# Mutating a minibinder against nucleoside 2-deoxyribosyltransferase

The binder covered a surface of nucleoside 2-deoxyribosyltransferase, an enzyme from Pseudomonadota, where helices, strands and loops met. Aliphatic side chains and prolines made much of it nonpolar, while polar side chains and backbone groups offered hydrogen bonds.

Target sequence: MYTLIKPDDSLASRMPTPRVYLGGQSRGRDWRIDFFQRFARMDITFINPRREPFVDPEMEPLAHAKQVEWERKALDVADIGVFWLGEGLSNQAARVEIGYMIGAQKPVLLGAQPGFMGVEHLVGFSGLVVAPTLDGLMNRFASVVSGLQSS

Starting binder, 67 residues: MKVEVKIEKEEKEGWPNFGKIMRSFKGWVLDSAKIKRNKKKGTLTMTLFFSKEDATEEEAEELVKKQ

This is the structural model for those sequences.
């Protein structure tokens, strides 16, 4: 069974590898639930940075700063970044996080809904291959961890 | 044309950077991947299987050589 790390959880505890940072879309239905359901039996770690309730940087600037610091540390311990860029507003934080992990020489898997604004620049800069659906992103993840599945 | 790429890394050093390999094989299809954990050696070995219908052996050899 997987280990789930949420905001404010200790990042110093033992985490089965790979440790997978699930970044990107943070509004609407939490797409990460689909990962948890599909990969439920794997002995790996998922890191979900999505906080509920959302921390408004204008209303709670100190809590927001602590969340951002935690996210950076989470990226430092992650082995793999998996990012889903859902249709809608900008995913400014996700772009920074993707760049951070690529600069650290860590693998990133990227999915984005067709028509996501700015994805072409991100792809041109990073060279990432984009999965156009969440199922496609999950299929790609499944392939790269295929030897680790345990009952 | 089908190509197999193998990468091995000590697990304490992190996960194999399969993303870098995938980017260098732009235009190829990743058919599958496999990862094996060797607890005695403390290593992870990942094998990536790519295909591209119209690729030549020369093109494939150049890409594999770069890895």
């Amino acid at each position: 069974m997987y280990t789930l790390i949420k905001p404010d959880d200790s990042l110093a505890s033992r985490m089965p590898t790979p440790r997978v940072y699930l970044g990107g879309q943070s509004r609407g239905r939490d797409w990460r639930i689909d990962f948890f359901q599909r990969f439920a039996r794997m002995d790996i770690t998922f890191i979900n940075p999505r906080r509920e309730p959302f921390v408004d940087p204008e209303m709670e600037p100190l809590a927001h700063a602590k969340q951002v610091e935690w996210e950076r540390k989470a990226l430092d311990v992650a082995d793999i970044g998996v990012f889903w860029l859902g249709e809608g507003l900008s995913n400014q934080a996700a772009r920074v996080e993707i760049g951070y992990m690529i600069g650290a020489q860590k693998p990133v898997l990227l999915g984005a809904q067709p028509g996501f604004m700015g994805v072409e620049h991100l792809v041109g800069f990073s060279g990432l291959v984009v999965a156009p659906t969440l199922d496609g992103l999950m299929n790609r993840f499944a392939s790269v961890v295929s030897g680790l599945q345990s009952s | 044309m089908k190509v197999e790429v193998k990468i091995e890394k000590e697990e304490k050093e992190g996960w194999p950077n399969f993303g870098k390999i995938m980017r260098s094989f732009k235009g190829w299809v990743l058919d599958s991947a496999k990862i094996k954990r060797n607890k005695k050696k403390g290593t992870l070995t990942m094998t990536l299987f790519f295909s591209k219908e119209d690729a030549t052996e020369e093109e494939a050899e150049e890409l594999v050589k770069k890895q």

All structures and binding effects described here were predicted by computation, not measured.

At the start, the binder's Trp15 and Phe18 reached from a loop onto the target, Met22 and Arg23 met it from the first helix, and Ala33, Ile35 and Met46 lay against the target's last helix. Each round mutated the working design, meaning the best binder so far. Mutated residues always belonged to the binder.

## Round 1: proline 16 to leucine, phenylalanine 18 to alanine

Pro16 grazed the target's Pro107, and Phe18 rested on its Ile80, Pro107, Leu109 and Val144. With leucine and alanine in their places, computed binding went down, and no reliable pose emerged. Removing the ring may have uncovered the nonpolar patch, but losing the proline could also have mattered.

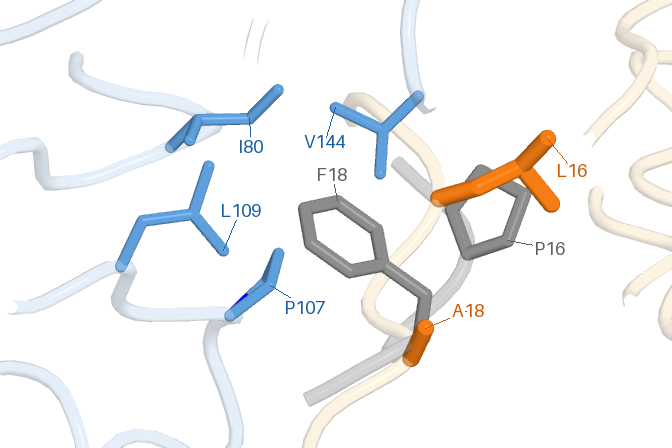
Phenylalanine 18 to alanine and proline 16 to leucine, overlaid on the earlier pose, with old side chains gray, new ones orange and target Ile80, Pro107, Leu109 and Val144 blue. Throughout, dashed lines are the polar contacts of just the one model drawn; the description keeps to bonds found in a majority of the models.

## Round 2: glutamate 11 and phenylalanine 18 to aspartate

Aspartate replaced both Glu11, which hydrogen-bonded to the target's Thr17, and Phe18 on the nonpolar patch. The variant was expected to be a weaker binder and could not be placed with confidence. Burying a carboxylate at position 18 was probably costly, although neither mutation was tested alone.

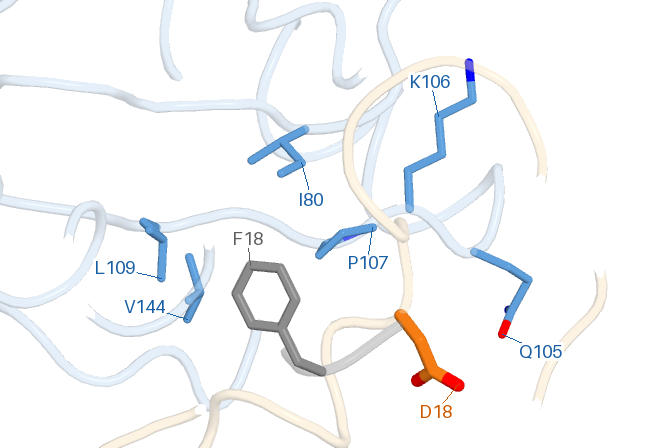
Phenylalanine 18 to aspartate, overlaid on the earlier pose, near target Ile80, Pro107, Leu109 and Val144.

## Round 3: asparagine 17 to tryptophan, phenylalanine 18 to valine

Asn17, hydrogen-bonded to the backbone of the target's Gln105, became tryptophan, while Phe18 on the patch became valine. Computed binding stayed about level, and neither mutation was kept.

Trp17 found no lasting partner, and Val18 touched only the target's Pro107. The binder shifted, bringing its Trp15 onto target Val144, its Met22 onto Pro107 and its Arg23 into a hydrogen bond with the backbone of Ile102. These gains may have offset the losses.

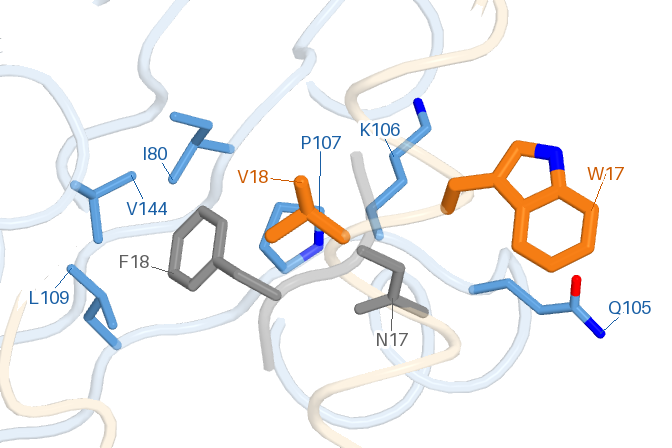
Phenylalanine 18 to valine and asparagine 17 to tryptophan, with target Ile80, Gln105, Pro107, Leu109 and Val144.

## Round 4: serine 32 to glutamate

Ser32, in the second strand, made only glancing contact with the target's Ser143. Glutamate there lowered computed binding and left the pose uncertain. So slight a contact did not explain the loss, though a longer, charged side chain may have fitted poorly.

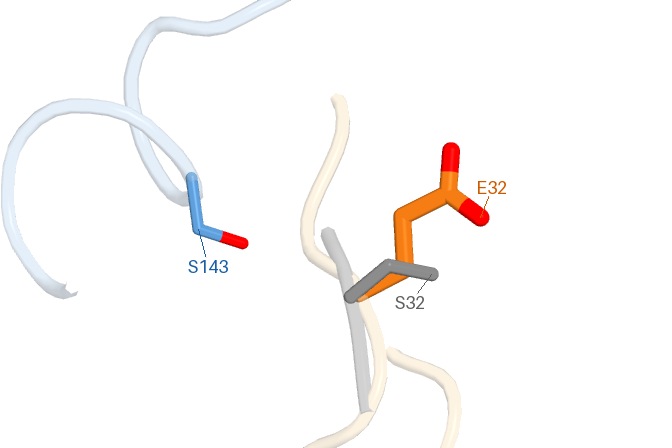
Serine 32 to glutamate, overlaid on the earlier pose, beside target Ser143.

## Round 5: methionine 22 to tryptophan

Met22, which leaned from the first helix onto the target's Leu109, became tryptophan. A weaker binder was predicted, with no dependable placement. The rigid indole was perhaps too bulky for a space that suited flexible methionine.

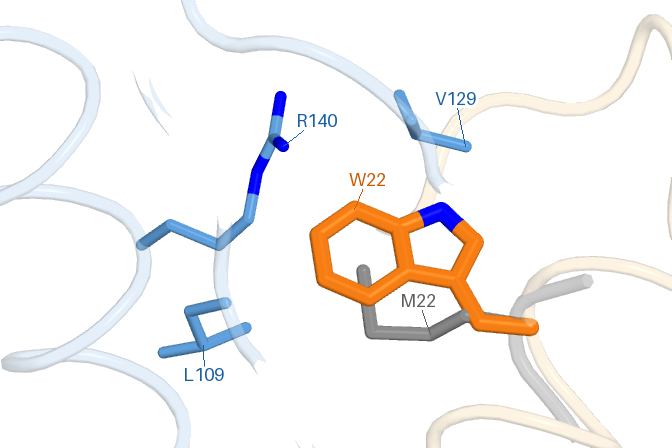
Methionine 22 to tryptophan, overlaid on the earlier pose, with target Leu109, Val129 and Arg140.

## Round 6: proline 16 to valine, arginine 23 to lysine

Valine replaced Pro16, at the edge of the target's Pro107. Lysine replaced Arg23, which hydrogen-bonded to the backbone of target Ser126 and lay against Gly127 and Leu128. Computed binding fell, and the complex could not be modelled confidently. The shorter lysine might have missed arginine's contacts, or the loop mutation might have been responsible.

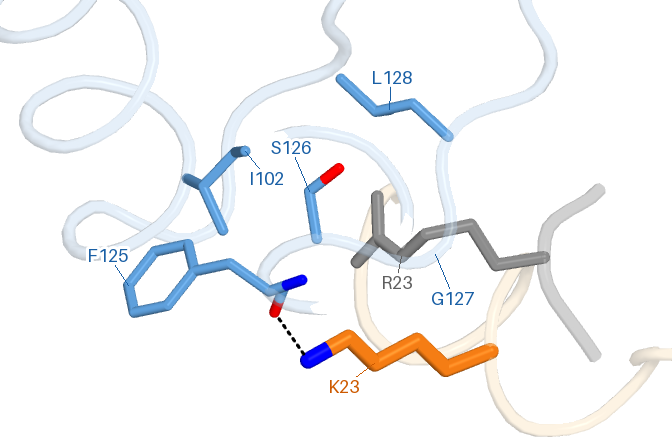
Arginine 23 to lysine, with target Ile102, Phe125, Ser126, Gly127 and Leu128.

## Round 7: proline 16 to tryptophan

Pro16, with its light touch on target Pro107, was changed alone to tryptophan. The result was expected to bind more weakly and lacked a trustworthy pose. Because proline restricts the backbone, it may have mattered by shaping the loop that carried Trp15 and Phe18.

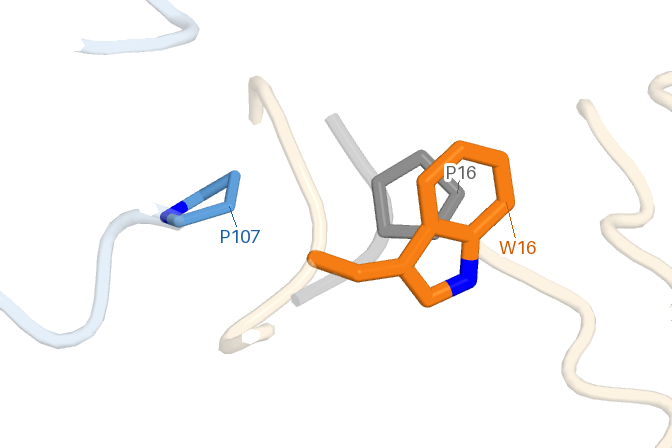
Proline 16 to tryptophan, overlaid on the earlier pose, beside target Pro107.

## Round 8: glutamate 11 to lysine, isoleucine 35 to phenylalanine

Glu11, the partner of target Thr17, became lysine, and Ile35, seated on target Val145 and Leu148, became phenylalanine. Computed binding declined, with no clear binding arrangement. The ring may have crowded the target's helix, but its effect could not be separated from the charge reversal.

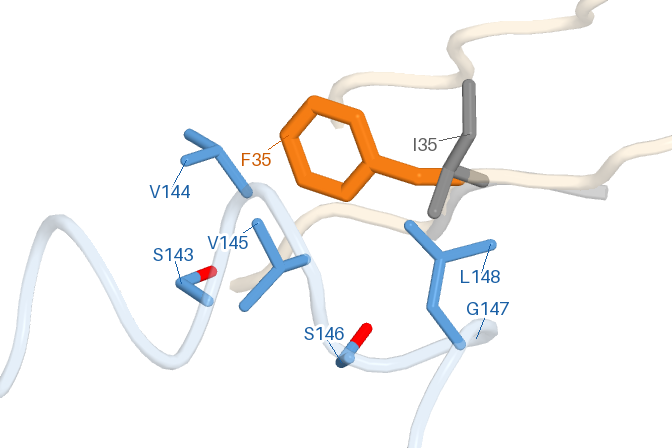
Isoleucine 35 to phenylalanine, overlaid on the earlier pose, along target Ser143 through Leu148.

## Round 9: arginine 23 to glutamine, valine 29 to alanine

Arg23, which engaged the target from Ser126 to Leu128, became glutamine. Val29, a second-strand residue without a persistent contact, became alanine. Computed binding went up, and both mutations entered the working design.

In a shifted pose, Gln23 hydrogen-bonded to the backbone of target Ile102, and Ala29 met target Val129. The binder's Lys20, Met22 and Lys26 settled against the target's Gln105, Pro107 and Gly127, respectively, while its Glu11 and Arg37 gave up their hydrogen bonds to Thr17. Smaller side chains may have allowed a better seating, though neither mutation could be credited alone.

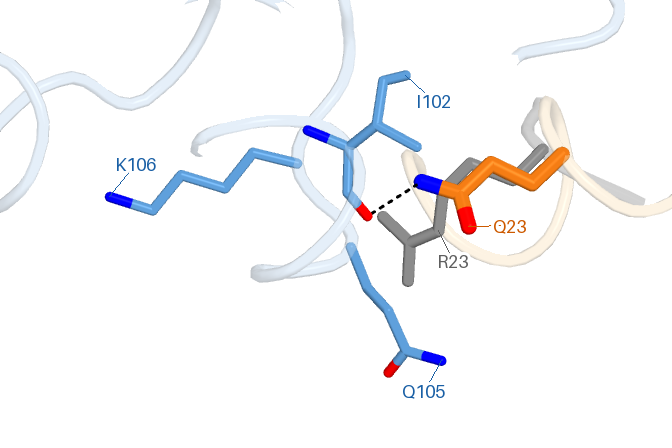
Arginine 23 to glutamine, with the old binder overlaid on the new pose, near target Ile102, Gln105 and Lys106.

## Round 10: lysine 26 to proline

Lys26, in the loop after the first helix, lay against the target's Gly127. With proline there, computed binding dropped sharply and no convincing pose remained. Proline lacks a backbone NH and allows few conformations, so it may have distorted this loop.

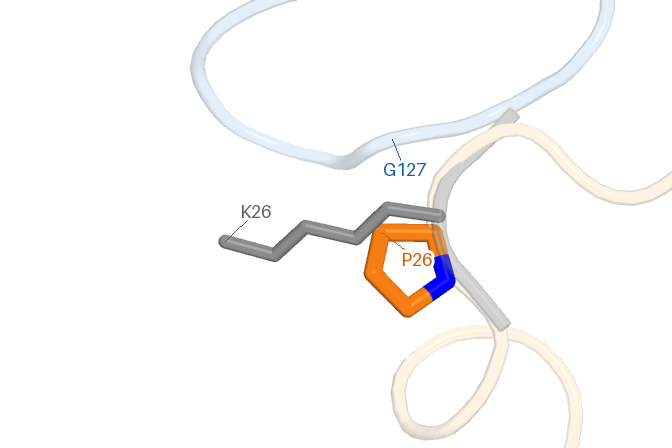
Lysine 26 to proline, overlaid on the earlier pose, beside target Gly127.

## Round 11: proline 16 to threonine

Pro16, which no longer touched the target consistently, became threonine. This was expected to be a much weaker binder, and its position was unresolved. Direct contacts offered no explanation, but a role in loop shape fitted the losses in all the variants that replaced this proline.

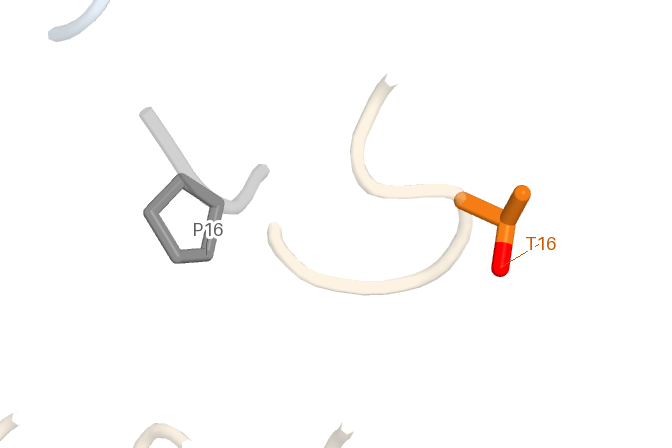
Proline 16 to threonine, overlaid on the earlier pose, with no target residue near enough to draw.

## Round 12: leucine 30 to phenylalanine

Leu30, which reached from the second strand to the target's Val144, became phenylalanine. Computed binding rose greatly, and the mutation was carried forward.

Phe30 lay against target Leu109. Along the same strand, Ala33 regained its backbone hydrogen bond to target Ser143, Ile35 returned to target Val145, and Arg37 hydrogen-bonded to the backbone of target Leu148. A backbone hydrogen bond between binder Gly27 and target Gly127 was lost. The broader ring probably filled the nonpolar surface better and helped seat the strand along the target's helix.

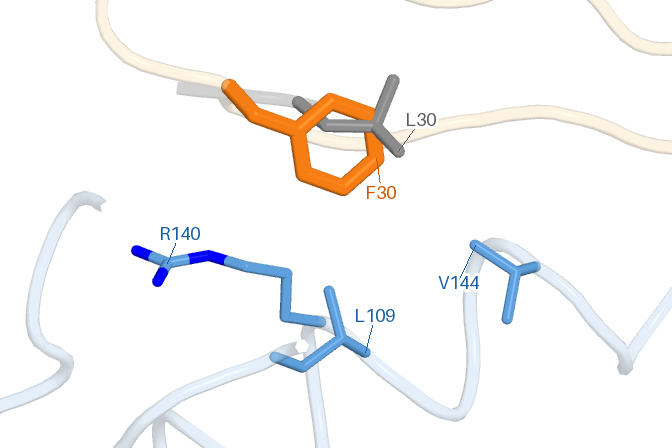
Leucine 30 to phenylalanine, with target Leu109, Arg140 and Val144.

## Round 13: tryptophan 15 to methionine

Trp15 spanned the target's Pro18, Asp79, Ile80, Pro107 and Val144. Exchanging it for methionine sent computed binding far down. Met15 touched target Thr17, Pro18 and Asp79, and the binder's Lys20 and Ile35 lost contact with Gln105 and Val145, respectively. A narrow chain apparently could not bridge the surface that the flat indole had covered.

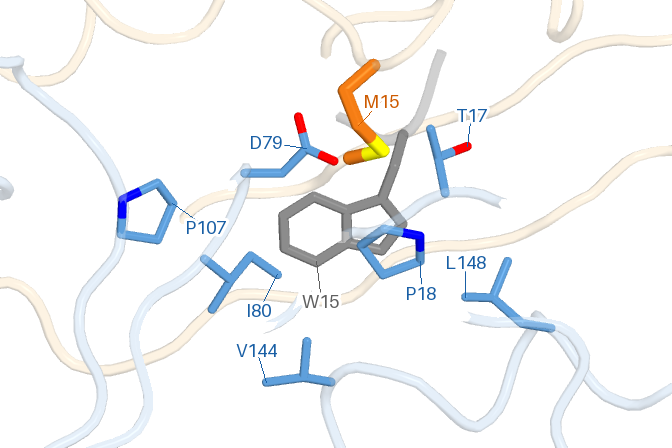
Tryptophan 15 to methionine, with target Thr17, Pro18, Asp79, Ile80, Pro107 and Val144.

## Round 14: arginine 37 to lysine

Arg37, which rested on the target's Leu148 and hydrogen-bonded to its backbone, became lysine. A far weaker binder was predicted. Lys37 bonded to target Thr17 instead, and binder Ile35 came away from Val145 and Gly147. Since the charge was unchanged, arginine's reach and guanidinium geometry probably mattered.

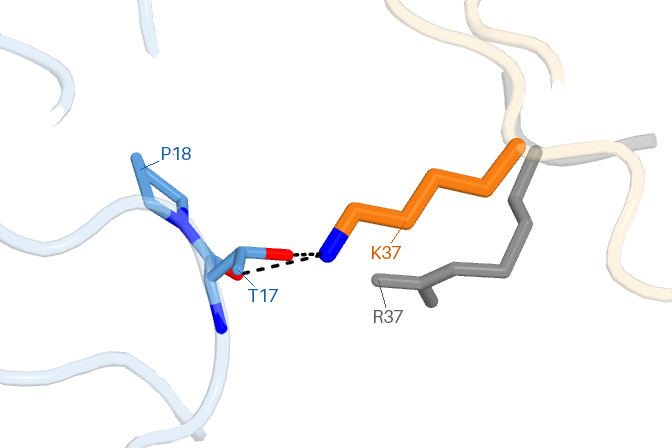
Arginine 37 to lysine, with the old binder overlaid on the new pose, near target Thr17 and Pro18.

## Round 15: phenylalanine 30 to glycine, lysine 39 to tyrosine

Glycine replaced Phe30, on the target's Leu109, and tyrosine replaced Lys39, a loop residue against target Ser151. Computed binding fell steeply, leaving no credible pose. Glycine removed the ring and may have loosened the strand, although the tyrosine could have contributed.

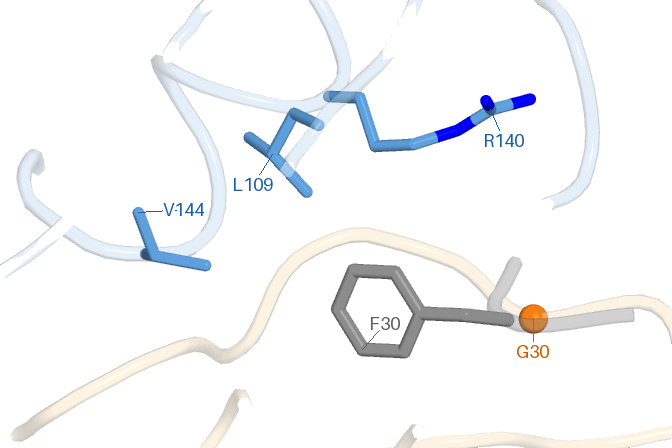
Phenylalanine 30 to glycine, overlaid on the earlier pose, with target Leu109, Arg140 and Val144.

## Round 16: methionine 22 to phenylalanine, isoleucine 35 to alanine

Met22, now on the target's Pro107, became phenylalanine, and Ile35, against target Val145, Gly147 and Leu148, became alanine. The variant was expected to bind much more weakly.

Phe22 only brushed target Leu109, while Ala35 kept target Leu148 and formed a backbone hydrogen bond with Ser146. The binder's Trp15, Lys20 and Gln23 lost their contacts with Pro107, Gln105 and Ile102, respectively. The ring may have displaced the binder's helix while alanine thinned the strand's packing, but their shares were unknown.

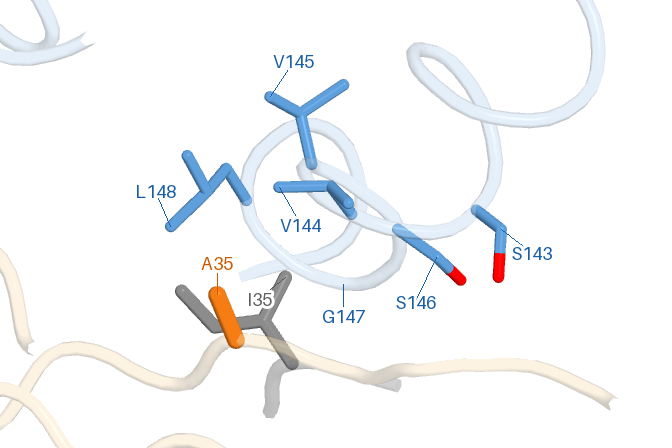
Isoleucine 35 to alanine, along target Ser143 through Leu148.

## The final design

The best design came from round 12 and combined arginine 23 to glutamine, valine 29 to alanine and leucine 30 to phenylalanine. It was expected to be a much stronger binder than the start, and its interface was modelled with confidence.

Final sequence: MKVEVKIEKEEKEGWPNFGKIMQSFKGWAFDSAKIKRNKKKGTLTMTLFFSKEDATEEEAEELVKKQ

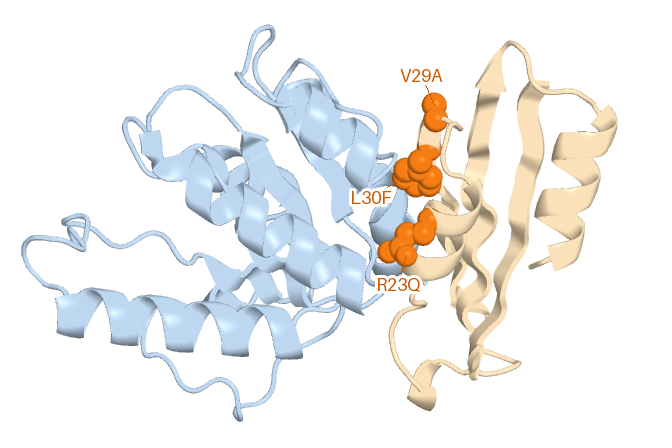
The whole final complex, with the target pale blue, the binder pale orange and side chains that differ from the start as orange spheres.

## What this target wanted from a binder

The predictions favored broad nonpolar cover of the target's Ile80, Pro107, Leu109 and Val144. On the binder, single mutations best supported the aromatic rings of Trp15 and Phe30. Paired mutations suggested a hydrophobic residue at 18 and a medium-sized branched one at 35.

The favored polar side chains reached the target's backbone: Arg37 at Leu148, where lysine was no substitute, and Gln23 at Ile102, introduced together with the small Ala29. The binder's Ala33 added a backbone hydrogen bond to target Ser143.

The predictions argued against replacing the binder's Pro16, despite its scant contact, and against proline at 26 or glutamate at 32. Ring size had to suit the site: an aromatic side chain was favored at 30, whereas at 22 flexible methionine was preferred to a bulky ring.